# Mutating a nanobody against a PqqD family protein

The target is a bacterial PqqD family protein: MVEATDPEKVQLCSRLRHRTVGDEGVLVHLQNGRVLVVNEVANYCVQALDRQPMTVAELADLVAREFAVEAAQARVDVTAFLEQMRAEQAIESVADANDVRS

Starting nanobody, numbered sequentially: QVQLVESVGGLVQPGDSLRLSCAASGPWAFINAMAWFRQVPGKEREFVSHIDRFGDTYYADSVEGRFTISRDSAKRTVYLQMNTLAPEDTAAYYCAATLFEVEDPEDPEEYSSWGQGTLVTVSS

Here is the predicted structure of the unmutated complex.
């Protein structure tokens, strides 16, 4: 069966704060006080998501261009990164955010 | 998700060397640190070695001077060179990874991704 779905957009959780320190990203979750330090590739993604919600495909294209990662590999890498960020409650889907606060 | 695949281990004699590899099919560019742990059945998982994305390394006292951790970004792989193996090195060896900076490299809770493990047996 062929699945036809709209690509899910993700965004930073509203209570997440972030700063670039050197080439790293420092993320602070205001609700629980957790501090996470991520590398320059992850920080680039955080900055992109701070500007606008994005799909996995959109974010992967940016990573592939900025860090010279092959497009197929960038898709795998970004998918895994976003799964981990969701597990840390650092990102959310746009649909979920609309359900909770709007 | 990060997928970590360890090389096949082996059966060796005391004094032998063996090299393990751990290939990361997942987010290599995002990985902040990787580590090796080992486990003897019935015991807790024991820290072996750690390497961060800058190449800085840490070792458990029991293996320092005998084991070397290294990485090869072109192959998206971390290695553990094990020299002067002894029967007490017999264990299942696990590769681990995290996307975040590590405060305590010896704490397995710092690592979010784990390989399936590979058996190294050092016979007498």
């Amino acid at each position: 069966m062929v699945e036809a779905t709209d690509p899910e957009k993700v965004q930073l959780c509203s209570r997440l704060r972030h700063r670039t320190v050197g080439d790293e990203g420092v993320l602070v979750h205001l609700q629980n006080g957790r501090v996470l330090v991520v590398n320059e590739v992850a920080n680039y993604c955080v900055q992109a998501l701070d500007r606008q919600p994005m799909t996995v495909a959109e974010l992967a294209d940016l990573v592939a261009r900025e860090f010279a990662v092959e497009a197929a590999q960038a898709r795998v890498d970004v998918t895994a990164f976003l799964e981990q960020m969701r597990a840390e409650q650092a990102i959310e889907s746009v649909a979920d955010a609309n359900d909770v606060r709007s | 998700q990060v997928q970590l695949v360890e090389s096949v281990g082996g059966l060796v004699q005391p004094g032998d060397s063996l090299r393990l590899s751990c290939a990361a099919s997942g987010p290599w560019a995002f990985i902040n640190a990787m580590a090796w742990f080992r486990q003897v059945p019935g015991k807790e998982r024991e820290f072996v070695s750690h390497i961060d994305r800058f190449g800085d390394t840490y070792y458990a006292d029991s293996v320092e001077g005998r084991f070397t951790i290294s990485r090869d970004s072109a192959k998206r792989t971390v290695y553990l060179q094990m020299n002067t193996l002894a029967p007490e090195d017999t264990a299942a060896y696990y590769c681990a990874a995290t996307l975040f900076e590590v405060e305590d490299p010896e704490d397995p809770e710092e690592y979010s991704s784990w390989g399936q493990g590979t058996l190294v047996t050092v016979s007498s």

All structures and outcomes here are computed predictions, untested by experiment.

## CDR2 and the end of CDR3

Problem: Should Arg53Tyr + Ser112His be avoided in the nanobody?

Solution: No, it boosts predicted binding and becomes the baseline, the design that subsequent variants build on. In CDR2, Tyr53 gives up arginine's salt bridges to target Glu24 and Glu40 but still rests against Asn39. In CDR3, His112 packs against and hydrogen-bonds to target Gln84, which serine only grazes. Its longer reach may help, though neither mutation is tested alone.

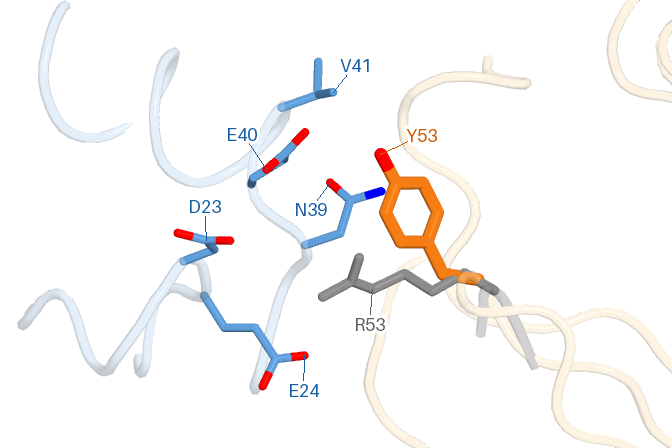
Arg53Tyr near target Glu24, Asn39 and Glu40, with the old side chain gray, the new one orange and target residues blue. These views use one predicted model apiece and draw its polar contacts as dashes; a bond that most other predictions lack is treated as absent in the text.

Problem: Could you tell me whether Ala29Tyr + His112Asn makes a weaker binder?

Solution: Yes, it is predicted to be weaker, so the baseline stays. Tyr29 keeps the backbone hydrogen bond to target Asn39 but lies against Val69 instead of Val41. Asn112 loses histidine's hydrogen bond and packing with target Gln84. These changes apparently outweigh a new contact between binder Tyr53 and target Glu40.

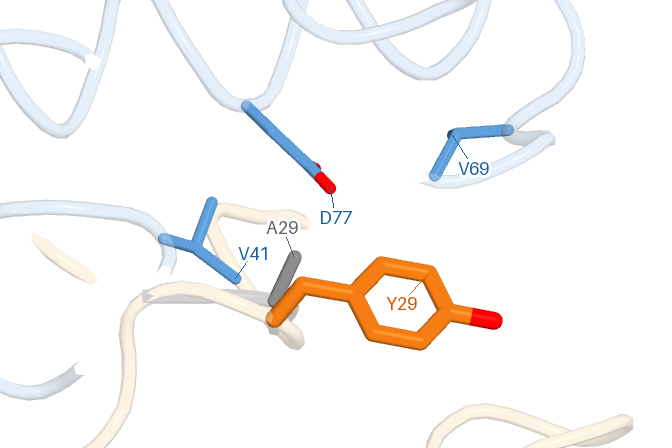
Ala29Tyr with target Val41, Val69 and Asp77.

Problem: What is the effect of Ile31Glu + His112Glu on binding?

Solution: Negative, and strongly so in the prediction. The variant cannot be placed confidently and is dropped. In the baseline, Ile31 brushes target Asn39 and His112 bonds to target Gln84. Two added negative charges may suit this acidic surface poorly.

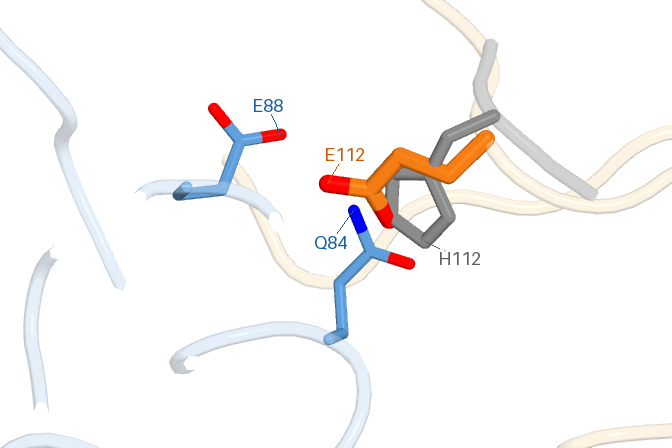
His112Glu, overlaid on the baseline pose, with target Gln84 and Glu88.

## CDR1 and its neighboring loops

Problem: Is Ala29Gln + Phe100His an improvement over the baseline?

Solution: No, it is a large predicted step backward and is discarded, with no reliable pose to inspect. Baseline Ala29 touches target Val41, while Phe100 lies against target Leu36, Val38, Gln84 and Glu88. Polar replacements plausibly match the hydrophobic parts badly.

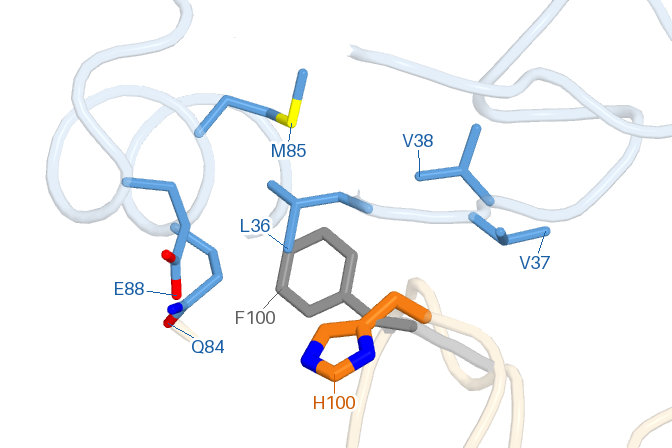
Phe100His, overlaid on the baseline pose, with target Leu36, Val38, Gln84 and Glu88.

Problem: Quick question: does Gly26Phe + Phe30Leu + Asn32Ser improve binding?

Solution: No, predicted binding is far worse, the placement is uncertain, and the baseline stands. Gly26 and Asn32 only skim the target, whereas Phe30 nestles among target Val41, Ala42, Cys45, Asp77, Val78 and Phe81. Leucine may underfill this pocket between helices, but the other mutations could also contribute.

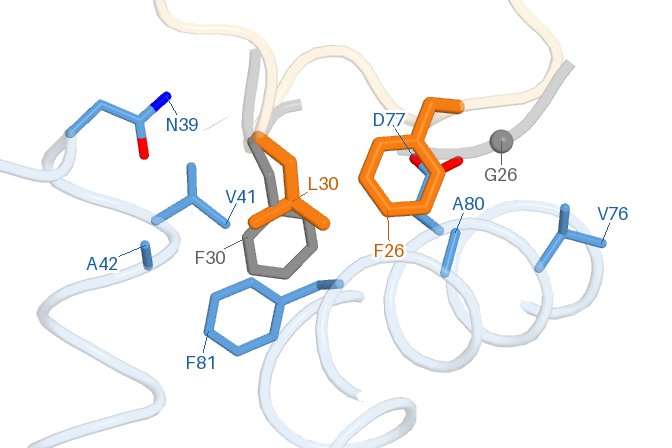
Phe30Leu and Gly26Phe, overlaid on the baseline pose, with target Val41, Ala42, Asp77 and Phe81.

Problem: Should Asn32Lys be avoided?

Solution: No, it raises predicted binding and joins the baseline. Where asparagine hardly makes contact, the long, positive lysine forms a salt bridge with target Glu24 and packs along Val38 and Asn39, which probably explains the gain. Backbone hydrogen bonds also appear from binder Ser25 to target Gln73, and from binder Trp28 and Ala29 to target Asp77.

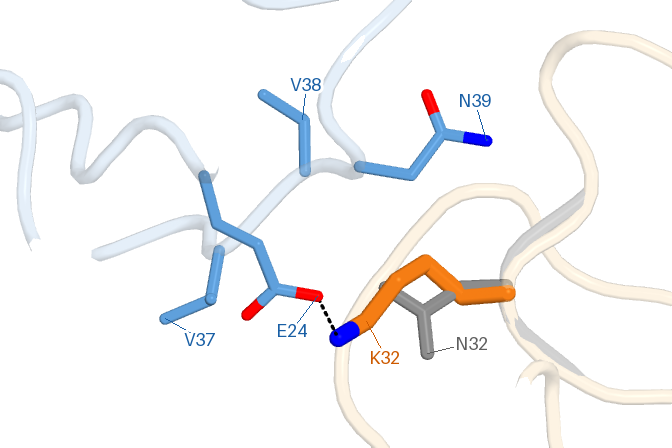
Asn32Lys with target Glu24, Val37, Val38 and Asn39.

Problem: Might Ile31Tyr + Phe54Tyr + Leu99Ile make a weaker binder?

Solution: Not weaker; it is predicted to be stronger, and all three mutations carry forward. Tyr31 gains a backbone hydrogen bond to target Asn39. Tyr54, with its added hydroxyl, hydrogen-bonds to and packs against target Glu24, which phenylalanine scarcely reaches. Ile99 keeps leucine's contacts with target Phe81 and Gln84, while binder Trp28 and Ala29 lose their bonds to target Asp77. This variant cannot assign individual credit.

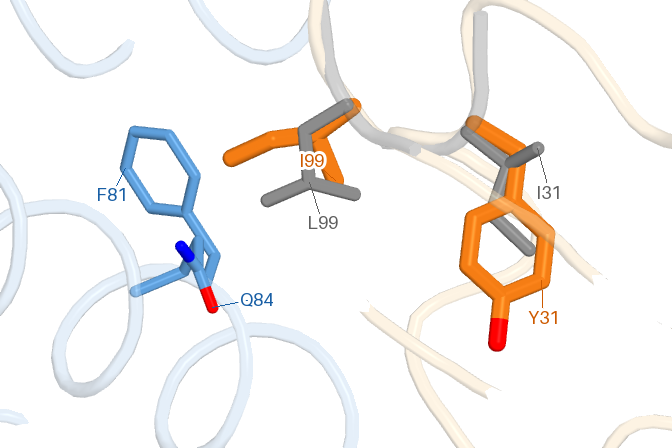
Leu99Ile and Ile31Tyr, with target Phe81 and Gln84.

Problem: How does Phe30Leu + Tyr54Asn affect binding?

Solution: Negatively, by a wide predicted margin, so it is set aside. No dependable pose emerges. The variant removes both the Phe30 ring from its pocket and the Tyr54 ring beside target Glu24, and either loss could matter.

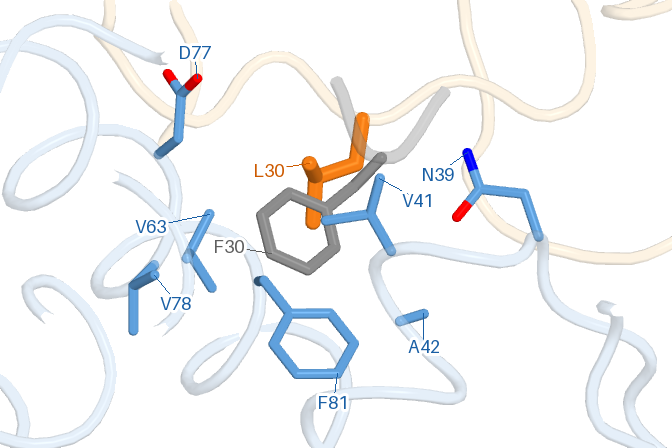
Phe30Leu, overlaid on the baseline pose, with target Val41, Ala42, Val78 and Phe81.

## CDR3 and the helical face

Problem: Does Pro27Val + Phe100Tyr + His112Ile improve on the baseline?

Solution: No, it is a predicted step backward and is not kept. Val27 loses proline's packing against target Asp77 and Ala80, and binder Ala29 shifts from target Val41 to Asp77. Ile112 still touches target Gln84. Tyr100 keeps phenylalanine's contacts and adds packing with target Gln84 and Met85, plus a hydrogen bond to Gln84. Extra contacts at one position evidently need not improve the whole design.

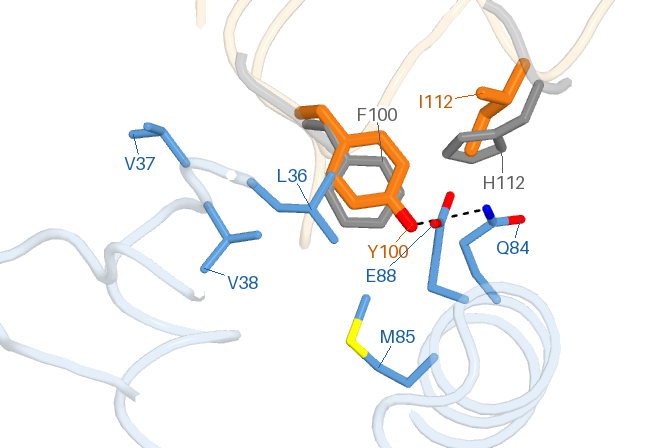
Phe100Tyr and His112Ile with target Leu36, Val38, Gln84, Met85 and Glu88.

Problem: Briefly, does Ile99Leu make the nanobody bind better?

Solution: No, predicted binding stays about the same, and Ile99 remains. Both isomers rest against target Phe81 and Gln84. This suggests that the earlier gain came from Tyr31, Tyr54 or both.

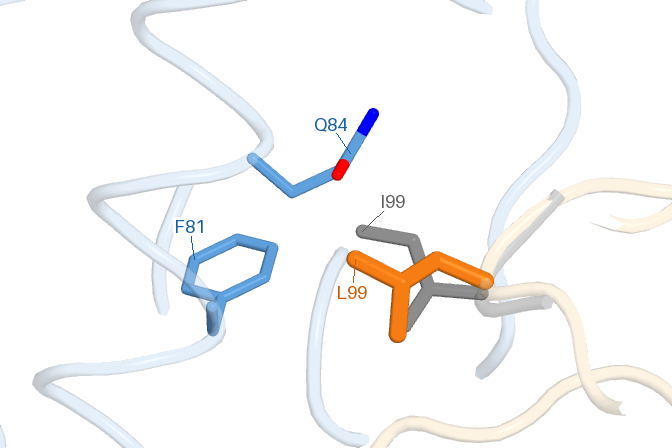
Ile99Leu with target Phe81 and Gln84.

Problem: Should Pro27Leu + Phe30Val + Phe100Tyr be avoided?

Solution: Yes, predicted binding drops sharply, and the baseline holds. Without a trustworthy pose, the new contacts are unknown. Valine is probably too small for the Phe30 pocket, though the residues facing target Ala80 and Leu36 change too.

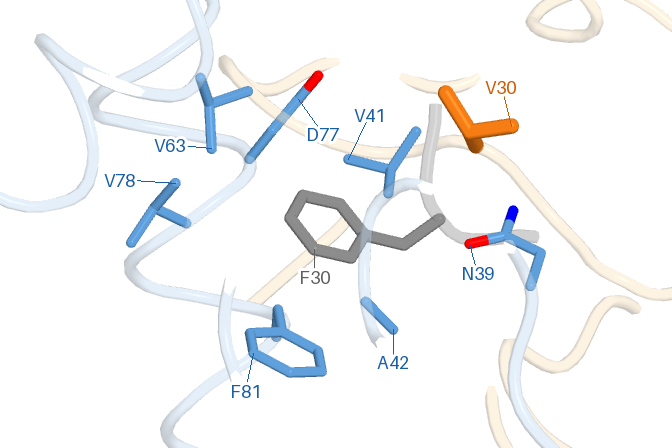
Phe30Val, overlaid on the baseline pose, with target Val41, Ala42, Val78 and Phe81.

## The middle of CDR1

Problem: I wonder, does Trp28Lys + Lys32Arg make a weaker binder?

Solution: Yes, it is predicted to be much weaker and is rejected. Lys28 loses tryptophan's faint contact with target Asp77. Arg32 keeps the salt bridge to target Glu24 and packing with Val37, but leaves Val38 and Asn39. Elsewhere, contacts with target Ala80, Val41 and Glu40 disappear, while CDR3 gains hydrogen bonds to target Gln84 and Glu88. Trp28 may support the loop's shape, or arginine may fit less snugly.

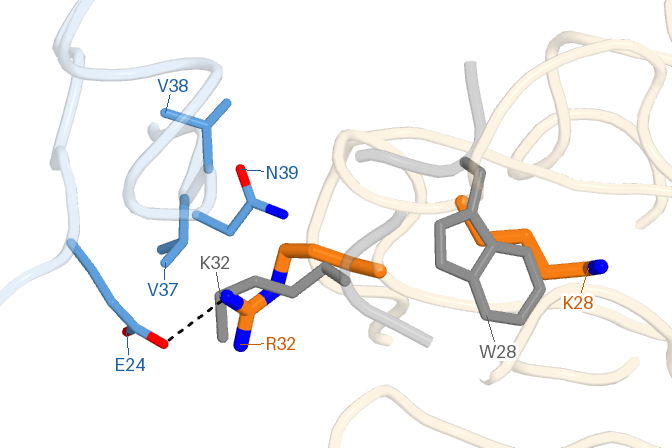
Lys32Arg and Trp28Lys, with target Glu24, Val37, Val38 and Asn39.

Problem: What is the effect of Phe30Leu + Phe100Thr?

Solution: Negative, with a large predicted loss, so neither mutation is kept. The nanobody has no convincing placement. Losing the rings beside target Phe81 and Leu36 together plausibly removes much of its hydrophobic grip.

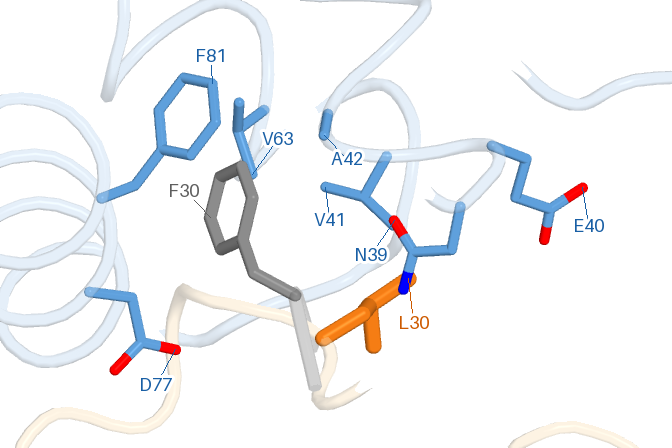
Phe30Leu, overlaid on the baseline pose, with target Asn39, Val41, Ala42 and Phe81.

Problem: Is Phe30Ile + His112Ser an improvement over the baseline?

Solution: No, it is a major predicted setback and is dropped. Ile30 retains the backbone bond to target Asn39 and part of the pocket, but no longer reaches Cys45 or Val78. Binder Pro27 and Ala29 also lose their packing, while Ser112 still touches target Gln84. An underfilled pocket is a likely, though unisolated, cause.

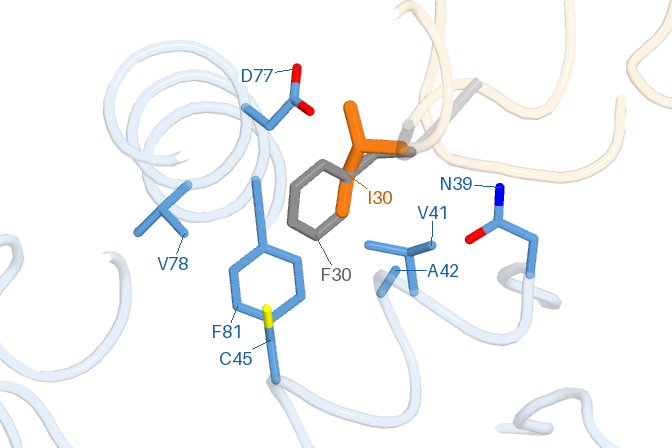
Phe30Ile with target Val41, Cys45, Val78 and Phe81.

## The edges of the interface

Problem: Quick question: does Gly26Ile improve binding?

Solution: No, predicted binding is far worse, so glycine stays. Both residues merely graze target Gln73 and Asp77, and the only loss is binder Tyr53's hydrogen bond to target Glu40. The contacts hardly explain so large a drop; the loop may need glycine's backbone freedom.

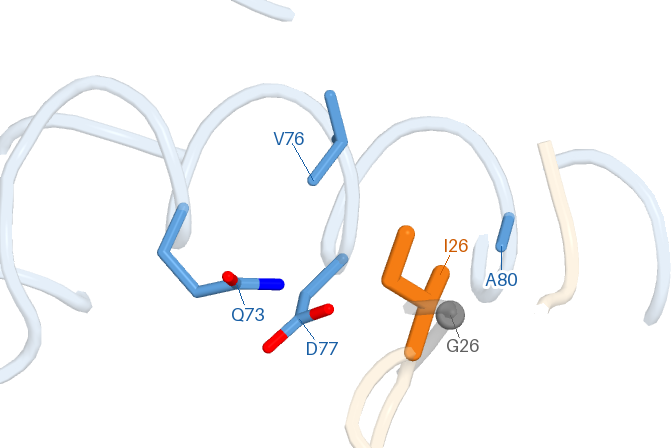
Gly26Ile with target Gln73, Val76, Asp77 and Ala80.

Problem: Should Pro27Leu be avoided?

Solution: Not necessarily; it is predicted to be neutral, and the baseline keeps proline. Leu27 still touches target Ala80 and trades packing against Asp77 for a backbone hydrogen bond. Binder Ala29 moves from target Val41 to Asp77, and CDR3 adds hydrogen bonds to target Gln84 and Glu88, without net benefit.

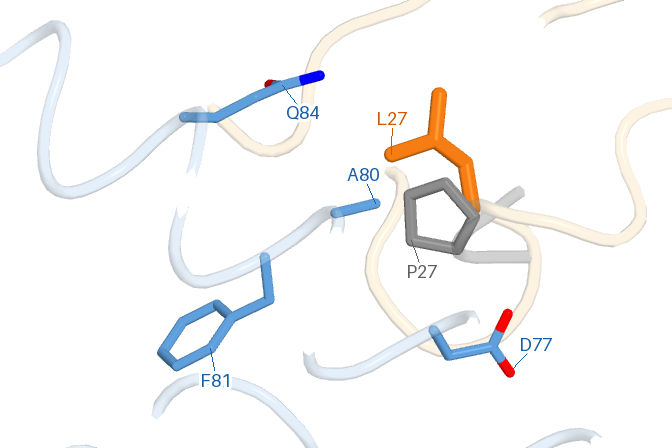
Pro27Leu with target Asp77, Ala80, Phe81 and Gln84.

Problem: Could you say whether Pro27Asp + Phe100Ala weakens the binder?

Solution: Yes, it is predicted to be far weaker and is discarded, its pose unresolved. Aspartate may repel target Asp77, against which proline rests, and alanine probably cannot cover target Leu36 and Val38 as phenylalanine does.

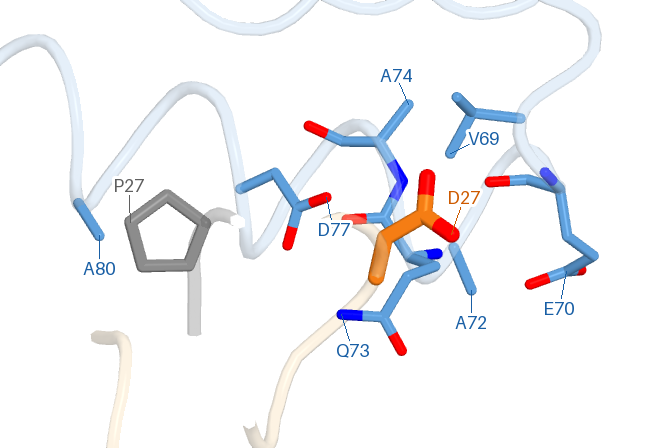
Pro27Asp, overlaid on the baseline pose, with target Gln73, Asp77 and Ala80.

Problem: What is the effect of Tyr54Ile + Glu101Gly?

Solution: Neutral, as modelled, so the baseline is unchanged. Ile54 loses tyrosine's hold on target Glu24, but binder Tyr53 redirects its hydrogen bond there from target Glu40. Gly101 keeps the backbone-to-backbone bond with target Val37, giving up packing there while removing a like charge near Glu24. Gains and losses may cancel.

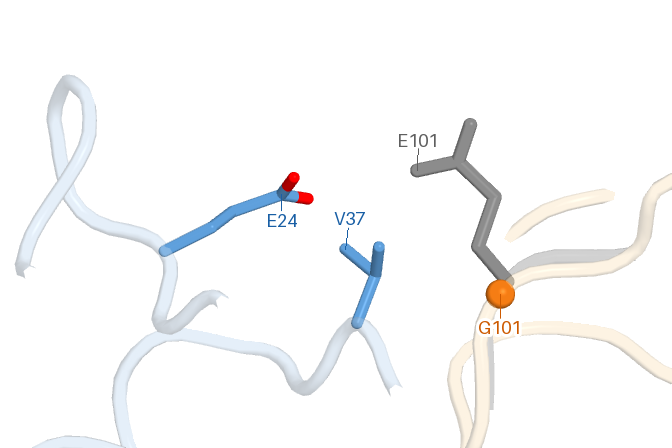
Glu101Gly with target Glu24 and Val37.

Problem: Is Gly26Tyr an improvement over the baseline?

Solution: No, it is a large predicted step backward and is not adopted. Like glycine, tyrosine scarcely meets target Gln73 and Asp77. Binder Pro27, Phe30 and Tyr53 lose contacts with target Ala80, Val78 and Glu40, respectively, although CDR3 gains hydrogen bonds to target Gln84 and Glu88. Bulk here may distort CDR1.

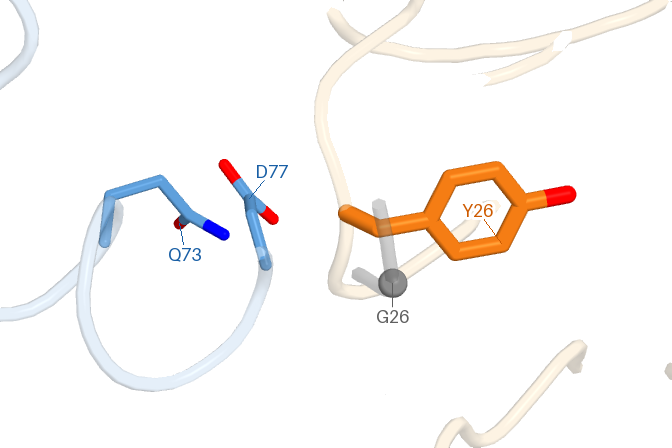
Gly26Tyr with target Gln73 and Asp77.

## The whole interface

The best design carries Ile31Tyr + Asn32Lys + Arg53Tyr + Phe54Tyr + Leu99Ile + Ser112His. It is predicted to bind far better than the start, with a confidently modelled interface.

Final sequence: QVQLVESVGGLVQPGDSLRLSCAASGPWAFYKAMAWFRQVPGKEREFVSHIDYYGDTYYADSVEGRFTISRDSAKRTVYLQMNTLAPEDTAAYYCAATIFEVEDPEDPEEYHSWGQGTLVTVSS

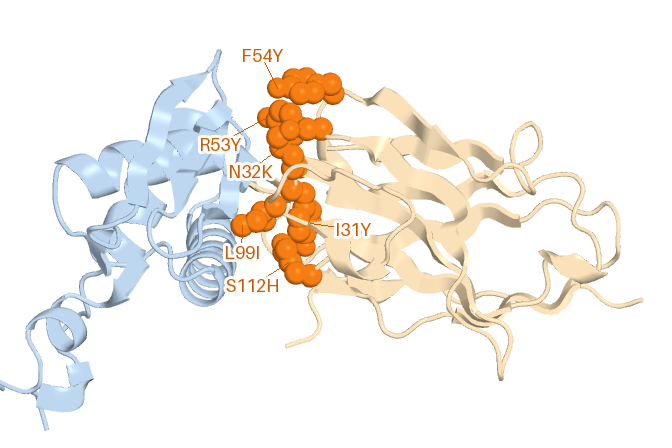
The final complex, with the target pale blue, the binder pale orange and side chains that differ from the start as orange spheres.

The predictions favor phenylalanine at binder position 30, filling the pocket between the target's helices, and at 100, covering target Leu36 and Val38. Every replacement of either fares worse, though always alongside other mutations. They also favor lysine at 32 to pair with target Glu24, the only gain shown by a lone mutation.

Around this core, they favor binder Tyr31, Tyr53 and Tyr54 for hydrogen bonds to target Asn39, Glu40 and Glu24, and His112 against target Gln84, although these contributions are not separated. Binder Arg76 forms a salt bridge with target Asp77 but is never varied. Position 99 accepts leucine or isoleucine, 27 accepts proline or leucine, and Tyr54 is dispensable when Glu101 also becomes glycine.

The predictions argue against bulk at binder Gly26 and smaller side chains at 30 or 100. More tentatively, they disfavor Trp28Lys + Lys32Arg and new negative charges facing this acidic target.